# Designing a Minibinder for a Tyrosine-Rich Loop Surface

The target is a PKD domain-containing protein from Bacteria, and the binder is a 75-residue minibinder. The target site poses a mixed chemical problem. Its loops present a cluster of tyrosines (Y187, Y192, Y193, Y251) beside W202 and F203, its own helix adds greasy residues such as L10 and I13, and the acids D172, D174 and D205 sit among them. A binder has to cover flat aromatic rings, satisfy polar groups and respect negative charge, all at once.

Structures and outcomes here are all computed: they are a prediction model's reasonable guesses, and nothing has been measured.

Target sequence: MKSILYTGVLFLISCSDYDLKSMDKSELPGRDTGTTVIDSGTIPDTSTPIETADPEPEPELPIAICDVDPNPVSPPFESATWVGNNSYDPSGGTITDYSWELLSLPGGSTSTMPVGTANRYPFTPDMAGDYVGQLIVTNDVGDVSEPCQVTLSSTPAENLWVEMYWEFPNDDMDLHLVSPGGTYNNYATDCYYANCTPELEWFYDMDWGVSGYEGDDPSLDLDDINNTGPENINILDPQTDGVYTVIVHDYQGSTPDVYGANQVTVNIYLNGTMAWTDTRVISGDNTVNEFAEIDWSTGTVNSL

Starting binder: QIDYEKLERLGAKLDETFKAYFTYKGELEAAGPEVLSPEEAARLNSLFNNLDPAYKDFRIQEVRVAQLEAEEAAQ

Structure prediction before any mutation:
Amino acid sequence: MKSILYTGVLFLISCSDYDLKSMDKSELPGRDTGTTVIDSGTIPDTSTPIETADPEPEPELPIAICDVDPNPVSPPFESATWVGNNSYDPSGGTITDYSWELLSLPGGSTSTMPVGTANRYPFTPDMAGDYVGQLIVTNDVGDVSEPCQVTLSSTPAENLWVEMYWEFPNDDMDLHLVSPGGTYNNYATDCYYANCTPELEWFYDMDWGVSGYEGDDPSLDLDDINNTGPENINILDPQTDGVYTVIVHDYQGSTPDVYGANQVTVNIYLNGTMAWTDTRVISGDNTVNEFAEIDWSTGTVNSL
Amino acid sequence: QIDYEKLERLGAKLDETFKAYFTYKGELEAAGPEVLSPEEAARLNSLFNNLDPAYKDFRIQEVRVAQLEAEEAAQ
Repeated sequence: MKSILYTGVLFLISCSDYDLKSMDKSELPGRDTGTTVIDSGTIPDTSTPIETADPEPEPELPIAICDVDPNPVSPPFESATWVGNNSYDPSGGTITDYSWELLSLPGGSTSTMPVGTANRYPFTPDMAGDYVGQLIVTNDVGDVSEPCQVTLSSTPAENLWVEMYWEFPNDDMDLHLVSPGGTYNNYATDCYYANCTPELEWFYDMDWGVSGYEGDDPSLDLDDINNTGPENINILDPQTDGVYTVIVHDYQGSTPDVYGANQVTVNIYLNGTMAWTDTRVISGDNTVNEFAEIDWSTGTVNSL
Repeated sequence: QIDYEKLERLGAKLDETFKAYFTYKGELEAAGPEVLSPEEAARLNSLFNNLDPAYKDFRIQEVRVAQLEAEEAAQ
């Protein structure tokens, strides 16, 4: 008799974003690049016209050329590439270092840039919204470019996109989406970690709306137990006959609350555009928190 | 430090609840794709509600064991 234990382990441990919180949003990056106007050619005297010496040319700094391609992409599985390989050195040198930084990202994102010197980096956004990448290049003599900035637009492919993140790790928050006319904690009408992850094929049994049509069925990304999310539930072609309910459950038996309370943010996107967001404080254990109702027929979200 | 006994106990609970749910679900599917009676739906939902926390509890302990093993290996 096969145990499900080792199968479930492989799928859920891939919460690879637990190390992505090293991002530091700083105001200094562009100002620290050595935009040195070194006046090394100070002419010691101007007293006599000697055969004209042309002024010593200003040093030409390397030029960062940055792009991100493809753009836009859809979270959380489509990849883009930060592209810096068109950067060049007008002084005739070579580019020896490509320094990439995420200057800004959507709130709750745990995405990071890899540290390194490569001129191209693959990148998969974890949330909807904008990711601003910065490239600074250095040439073979240590001169540093002005910064180049480019924005990756992360746009949900599904017409209904509900995403959640929270502030403190080790406090498992579970996102629920309840079907029109359904009830919380029902295997058929409540999409959450236990029944709504397509990669867990033996658990997935969602058939909402039109029987046998996958476009109105919900899907949840993998549950994030010990990080801060994000998590999402999405539907390509939502039902128009009633309202969906968004619920956050503070799971019982999760890692002990080190911080006592947690701030939980829910974002709701309709047709790729944010229609609703709220941040709430959730404390205690095993609480059930209704956030919003979604009426697809009117394109409205109402706070609960 | 690393509580392997708890992991084994939670795994045994998960196996028990998994079998109960999927055995009954399989019986209902074998009987045909008809609309479930209220009694059948309630029982299936009750079995799922036993399986759900057993799965999550096991996963929580599994992640914790993996974290502690990684920390021990880094020493």

The starting binder is the first current lead. Its helix 1 sets F18 and F22 against W202 and F203, while helix 2 runs from the tyrosines towards Y251 and I225.

## The W202 corner and the Y251 loop

Problem, trial 1: Can a flexible side chain replace an aromatic one at W202? The edit is F to M at position 18, in helix 1, where F18 packs against the target's W202 and F203.

Solution: The edit is predicted to be tolerated, with no real change, so the current lead stays. M18 keeps W202 but loses F203. Methionine is still hydrophobic, which probably explains why the swap costs so little.

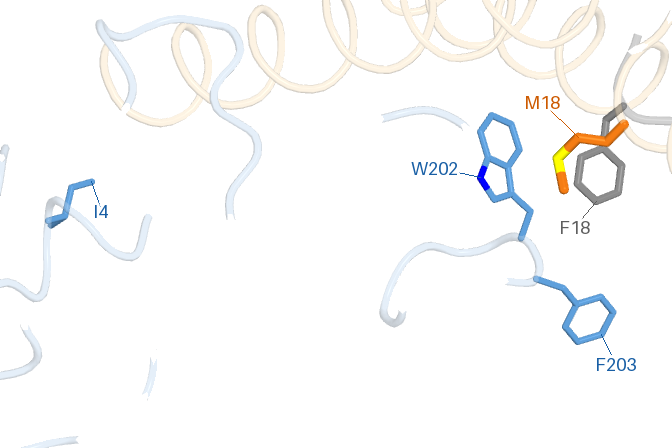
Close-up of F18M, with the old side chain in gray, the new one in orange and the target's I4, W202 and F203 in blue. Throughout, dashed lines are the polar contacts of just the one model drawn; the text counts only contacts that most of the models share.

Problem, trial 2: How much does the Y251 side depend on its polar contacts? Three edits come together: Y to Q at position 21, D to S at position 57 and R to Y at position 59. Y21 only grazes the target's Y187, D57 hydrogen-bonds to Y251, and R59 lightly touches I13 and I225.

Solution: The triple variant is a poorer predicted binder, and the current lead stays. Its pose is too uncertain to read new contacts from. Serine is shorter than aspartate and uncharged, so a weakened link to Y251 is one plausible cause, but the three edits can't be separated.

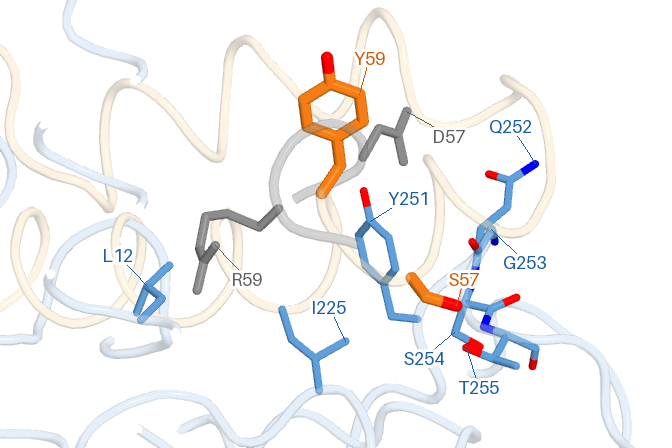
Close-up of D57S and R59Y laid onto the earlier design's pose, near the target's I225, Y251 and Q252.

## Between the tyrosine loop and W202

Problem, trial 3: What happens when charge is changed on both helices? The edits are K to D at position 19 and F to K at position 48. K19, in helix 1, has no steady target contact, while F48, in helix 2, packs against Y187, Y192, A194 and N195.

Solution: The modelled interface improves greatly, and this pair becomes the current lead. D19 now rests against the target's K2, and K48 keeps Y187 while its side chain hydrogen-bonds to the backbone of A194. The binder also shifts its pose, and D52 loses its hydrogen bond to Y193. Opposite charges at D19 and K2 may help, but the contacts don't show which edit earns the gain.

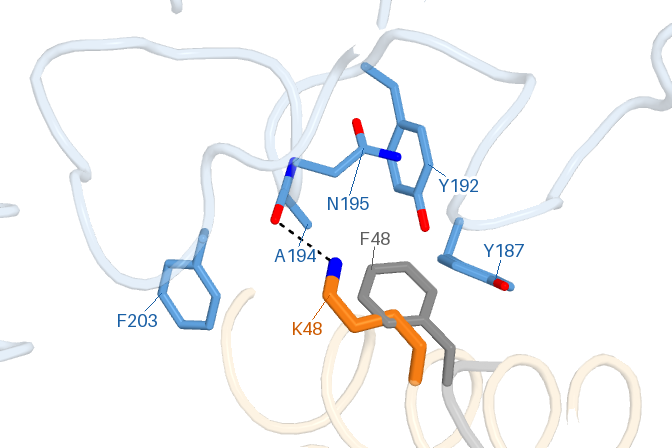
Close-up of F48K beside the target's Y187, Y192, A194 and N195.

Problem, trial 4: Is there room for a larger ring in helix 1? The edits are L to F at position 14 and E to D at position 34. L14 barely reaches the target's Y6, and E34, in the loop between the helices, has no steady contact.

Solution: Predicted affinity is essentially unchanged, so the current lead stays. F14 reaches W202, and D34 still touches nothing steadily. Elsewhere, N49 gains a hydrogen bond to N185 while N45 loses its packing on N186. The extra aromatic contact seems to bring no net benefit.

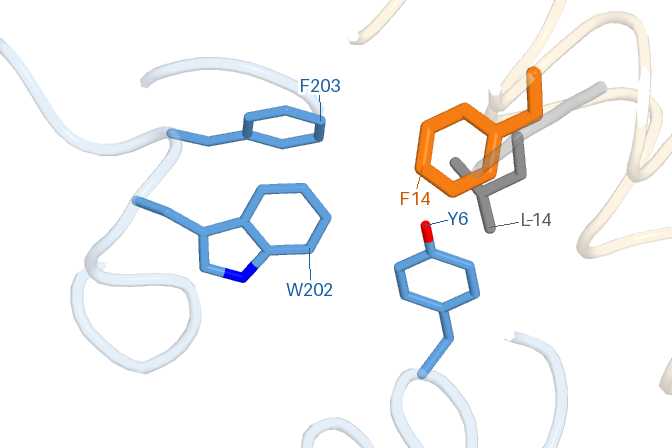
Close-up of L14F near the target's Y6, W202 and F203.

Problem, trial 5: Does position 48 need a side chain at all? The single edit is K to G at position 48, where K48 packs on Y187 and hydrogen-bonds to the backbone of A194.

Solution: The edit is predicted to be severely damaging, and the current lead stays. The variant's contacts can't be read with any confidence. Glycine has no side chain to cover Y187 or reach A194, and it also tends to loosen a helix; either could contribute.

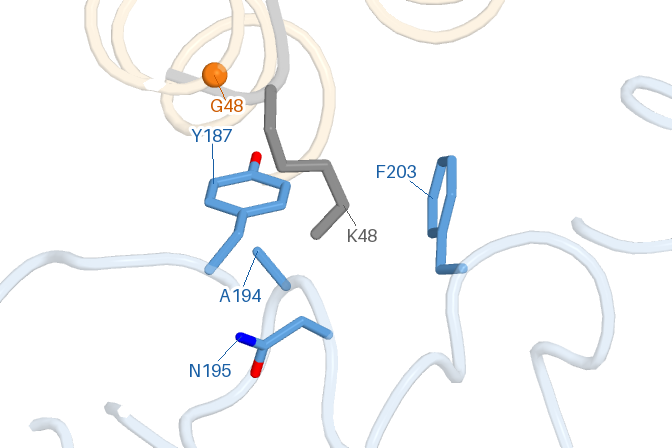
Close-up of K48G at the target's Y187, A194 and N195.

Problem, trial 6: How does the larger ring at position 14 behave without a second edit? This is L to F at position 14 alone, again starting from a leucine that only brushes Y6.

Solution: It is predicted to be tolerated, neither better nor worse in any clear way, and the current lead stays. F14 now lies against F203 rather than W202. The ring evidently finds an aromatic neighbor, but the leucine seems to serve as well.

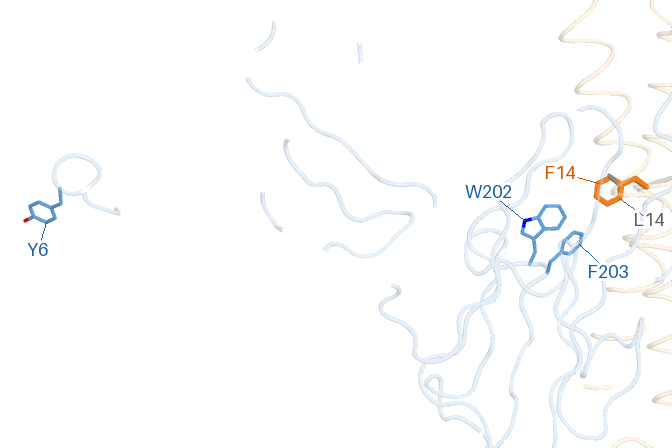
Close-up of L14F alone, with the target's Y6, W202 and F203.

Problem, trial 7: Does the acid between two tyrosines earn its place? The edit is D to A at position 52, in helix 2. D52 hydrogen-bonds to Y192, packs on Y192 and A194, and uses its backbone to hydrogen-bond to Y193.

Solution: The edit is expected to enhance affinity, and A52 enters the current lead. A52 packs on both Y192 and Y193 and keeps the backbone hydrogen bond, though the side chain's bond to Y192 is gone. Y21 also gains a hydrogen bond to D205, and K48 packs on N195. A small, uncharged side chain probably suits the space between these rings better than a carboxylate.

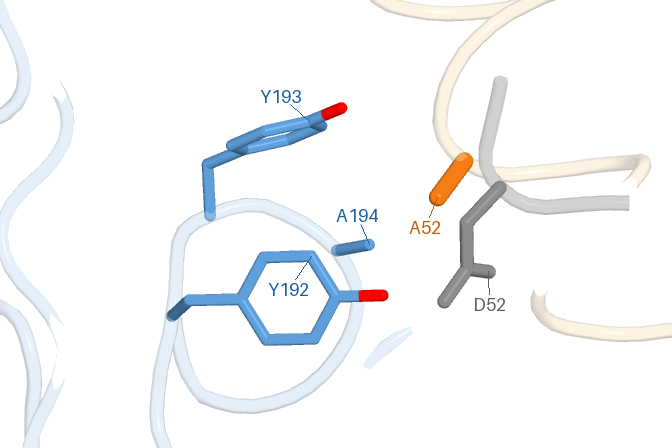
Close-up of D52A between the target's Y192, Y193 and A194.

Problem, trial 8: Can the middle and far end of helix 2 be made greasier? The edits are K to F at position 48, P to V at position 53 and V to I at position 63. K48 packs on Y187, A194 and N195, hydrogen-bonds to the backbone of A194 and forms a salt bridge with D205. P53 makes a backbone hydrogen bond to Y251, and V63 packs on N226.

Solution: The triple variant is a better predicted binder and becomes the current lead. F48 covers Y187, Y192, A194 and N195, V53 keeps its backbone hydrogen bond, and I63 adds I225 to N226. N45 also hydrogen-bonds to the backbone of N185. In exchange, Y21 and K25 lose their contacts with D205, as K48 does, and Y55 leaves F203. Broader hydrophobic cover may outweigh those polar losses, but no single edit can take the credit.

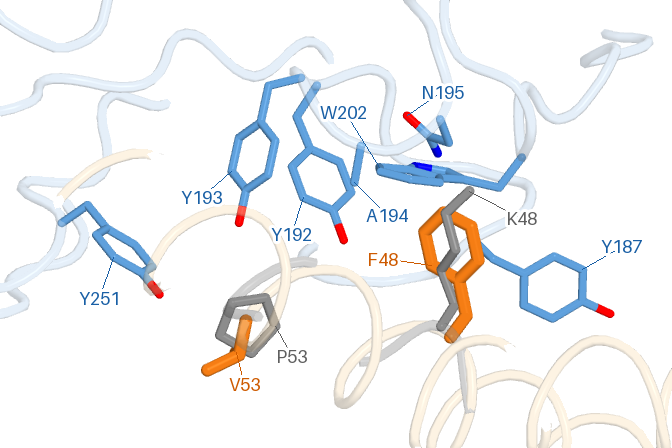
Close-up of K48F and P53V near the target's Y187, Y192, A194 and Y251.

## The far end of helix 2 and the target's own helix

Problem, trial 9: Would an aromatic ring suit the end of helix 2? The edits are R to K at position 59 and I to F at position 60. R59 packs on the target's I225, and I60 packs on Y251.

Solution: The modelled interface deteriorates, and the current lead stays. K59 keeps I225, but F60 leaves Y251 for I225 and T255, and the whole pose shifts. Y55 does regain F203. The larger ring may fit poorly beside Y251, though this pair alone doesn't prove it.

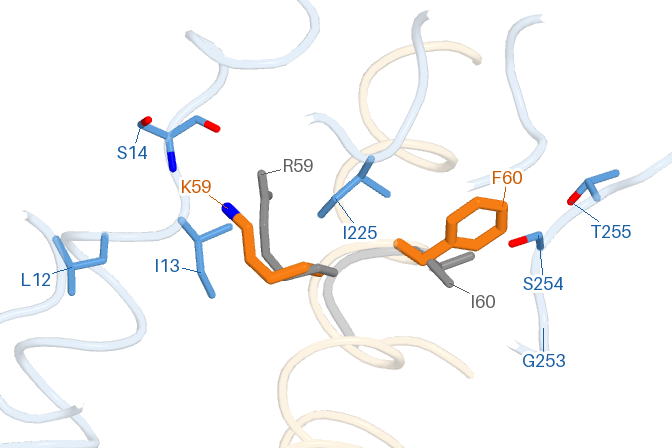
Close-up of R59K and I60F near the target's I13, I225 and T255.

Problem, trial 10: Do small changes at the interface's edge matter? The edits are G to A at position 11 and A to E at position 66. Neither G11, in helix 1, nor A66, in helix 2, has a steady target contact.

Solution: Both together are predicted to be tolerated, with little change, and the current lead stays. A11 just grazes V9, E66 still touches nothing steadily, and F58 picks up I13. With so little contact at either site, a neutral result is unsurprising.

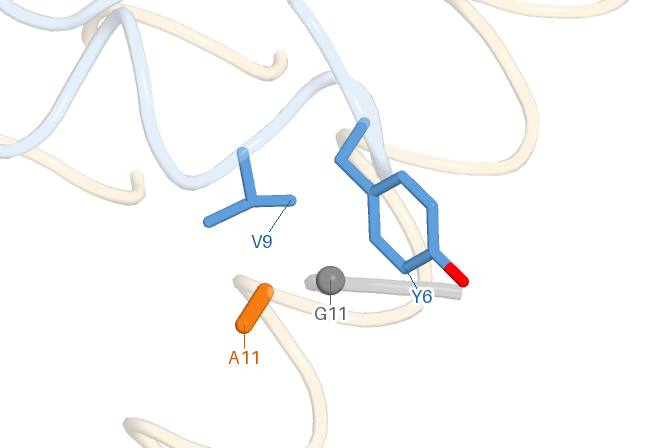
Close-up of G11A beside the target's Y6 and V9.

Problem, trial 11: Can three positions take bulkier side chains at once? The edits are G to E at position 11, F to Y at position 18 and A to I at position 52. G11 has no steady contact, F18 packs on W202, and A52 packs on Y192 and Y193 while its backbone hydrogen-bonds to Y193.

Solution: The combination is expected to reduce affinity sharply, and the current lead stays. No new contacts can be trusted in this model. Isoleucine may be too large between the two tyrosines, but the trial doesn't isolate it from the other edits.

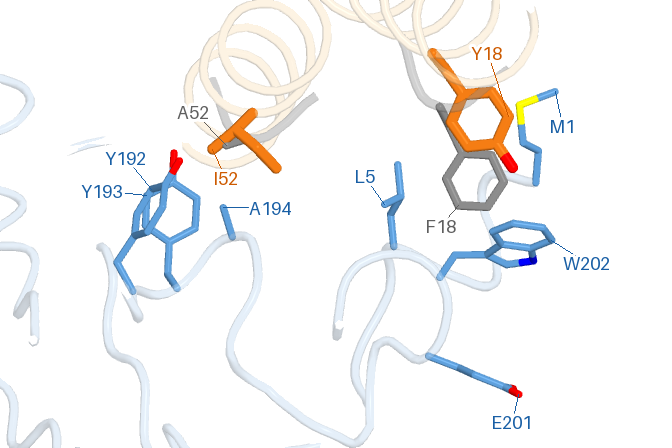
Close-up of F18Y and A52I with the target's L5, Y192, Y193 and W202.

Problem, trial 12: Can a large aromatic replace an acid facing the target's helix? The edit is D to Y at position 15, in helix 1, where D15 only grazes L5.

Solution: The swap leaves predicted affinity about level, and the current lead stays. Y15 makes no steady contact, while F18 gains F203. Position 15 seems to sit too far out for its chemistry to count for much.

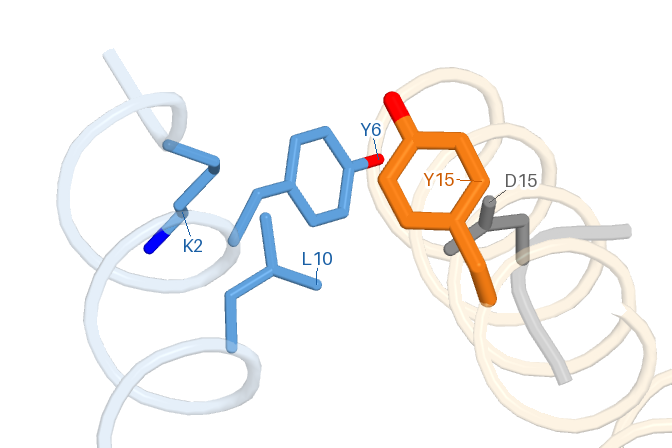
Close-up of D15Y near the target's K2, Y6 and L10.

Problem, trial 13: What if three contact positions change character together? The edits are F to H at position 22, D to R at position 57 and E to L at position 62. F22 packs on W202, D57 hydrogen-bonds to Y251, and E62 lightly touches L10 and I13.

Solution: This is a far poorer predicted binder, and the current lead stays. The new contacts can't be resolved. Histidine is more polar than phenylalanine, and arginine reverses the charge at position 57, so either could hurt; the trial can't say how much each does.

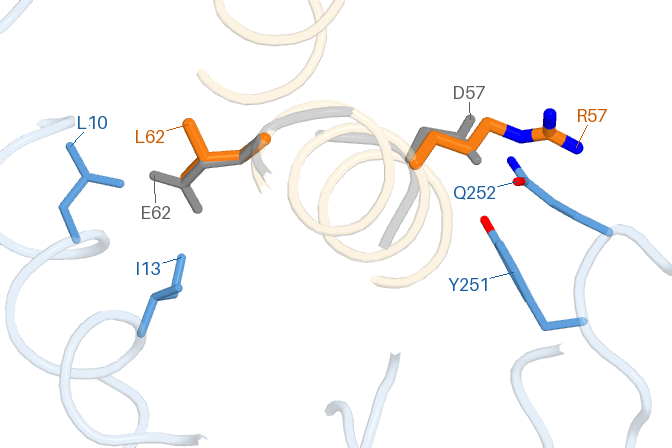
Close-up of D57R and E62L laid onto the earlier design's pose, near the target's L10, I13 and Y251.

Problem, trial 14: How does the ring at position 60 fare alone? The edit is I to F at position 60, where I60 packs on Y251.

Solution: By itself the edit is predicted to be damaging, and the current lead stays. F60 again trades Y251 for I225. Since this matches the earlier pair, the larger side chain is a likely cause of the loss at this position.

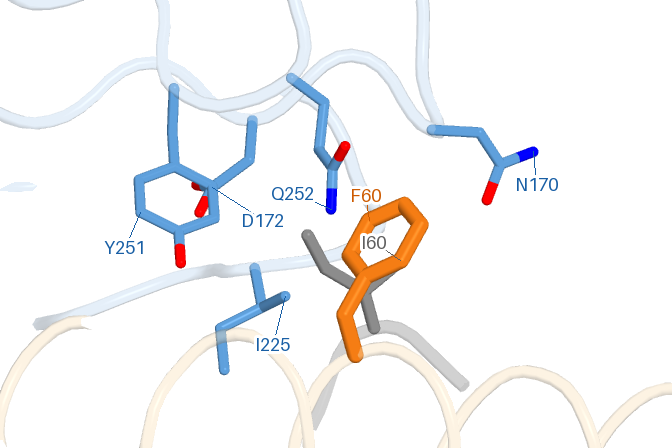
Close-up of I60F near the target's D172, I225 and Y251.

## What this target wants from a binder

The overall best is the triple variant from trial 8, predicted to be far better than the starting binder. It differs from the start by D19, A52, V53 and I63; position 48 is phenylalanine again.

Final binder: QIDYEKLERLGAKLDETFDAYFTYKGELEAAGPEVLSPEEAARLNSLFNNLAVAYKDFRIQEIRVAQLEAEEAAQ

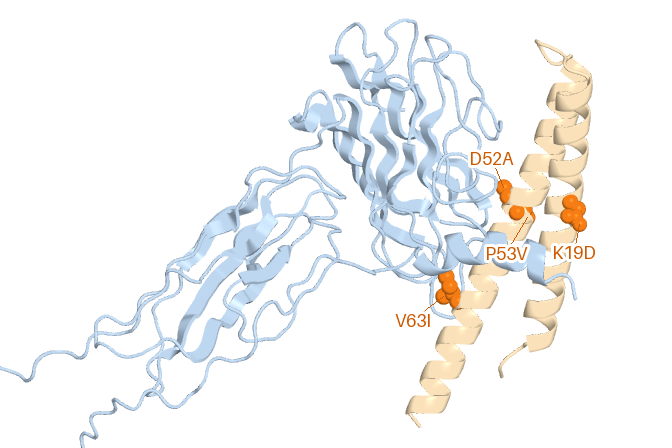
The whole final complex, with the target in pale blue, the binder in pale orange and the side chains that differ from the start as orange spheres.

The predictions favor a hydrophobic face on helix 1, with F18 and F22 against W202. Methionine is acceptable at 18, while the polar swap at 22 was tried only within a failing combination.

In helix 2, position 48 needs a real side chain over Y187 and A194. Phenylalanine and lysine both work in the models, and glycine does not. Position 52 favors something small and uncharged between Y192 and Y193: alanine beats aspartate, and isoleucine is suspect but not isolated. Near Y251, isoleucine at 60 is preferred to phenylalanine. It is prudent to keep D57, since both variants that replaced it did worse, though always alongside other edits.

K56 forms salt bridges with the target's D172 and D174. It was never varied, but a positive charge makes sense there. Contacts with D205 look less essential, because the best design lacks them. The benefits of D19, V53 and I63 remain unseparated from their companions, and edge positions such as 11, 14 and 15 offer little to gain from the changes tried.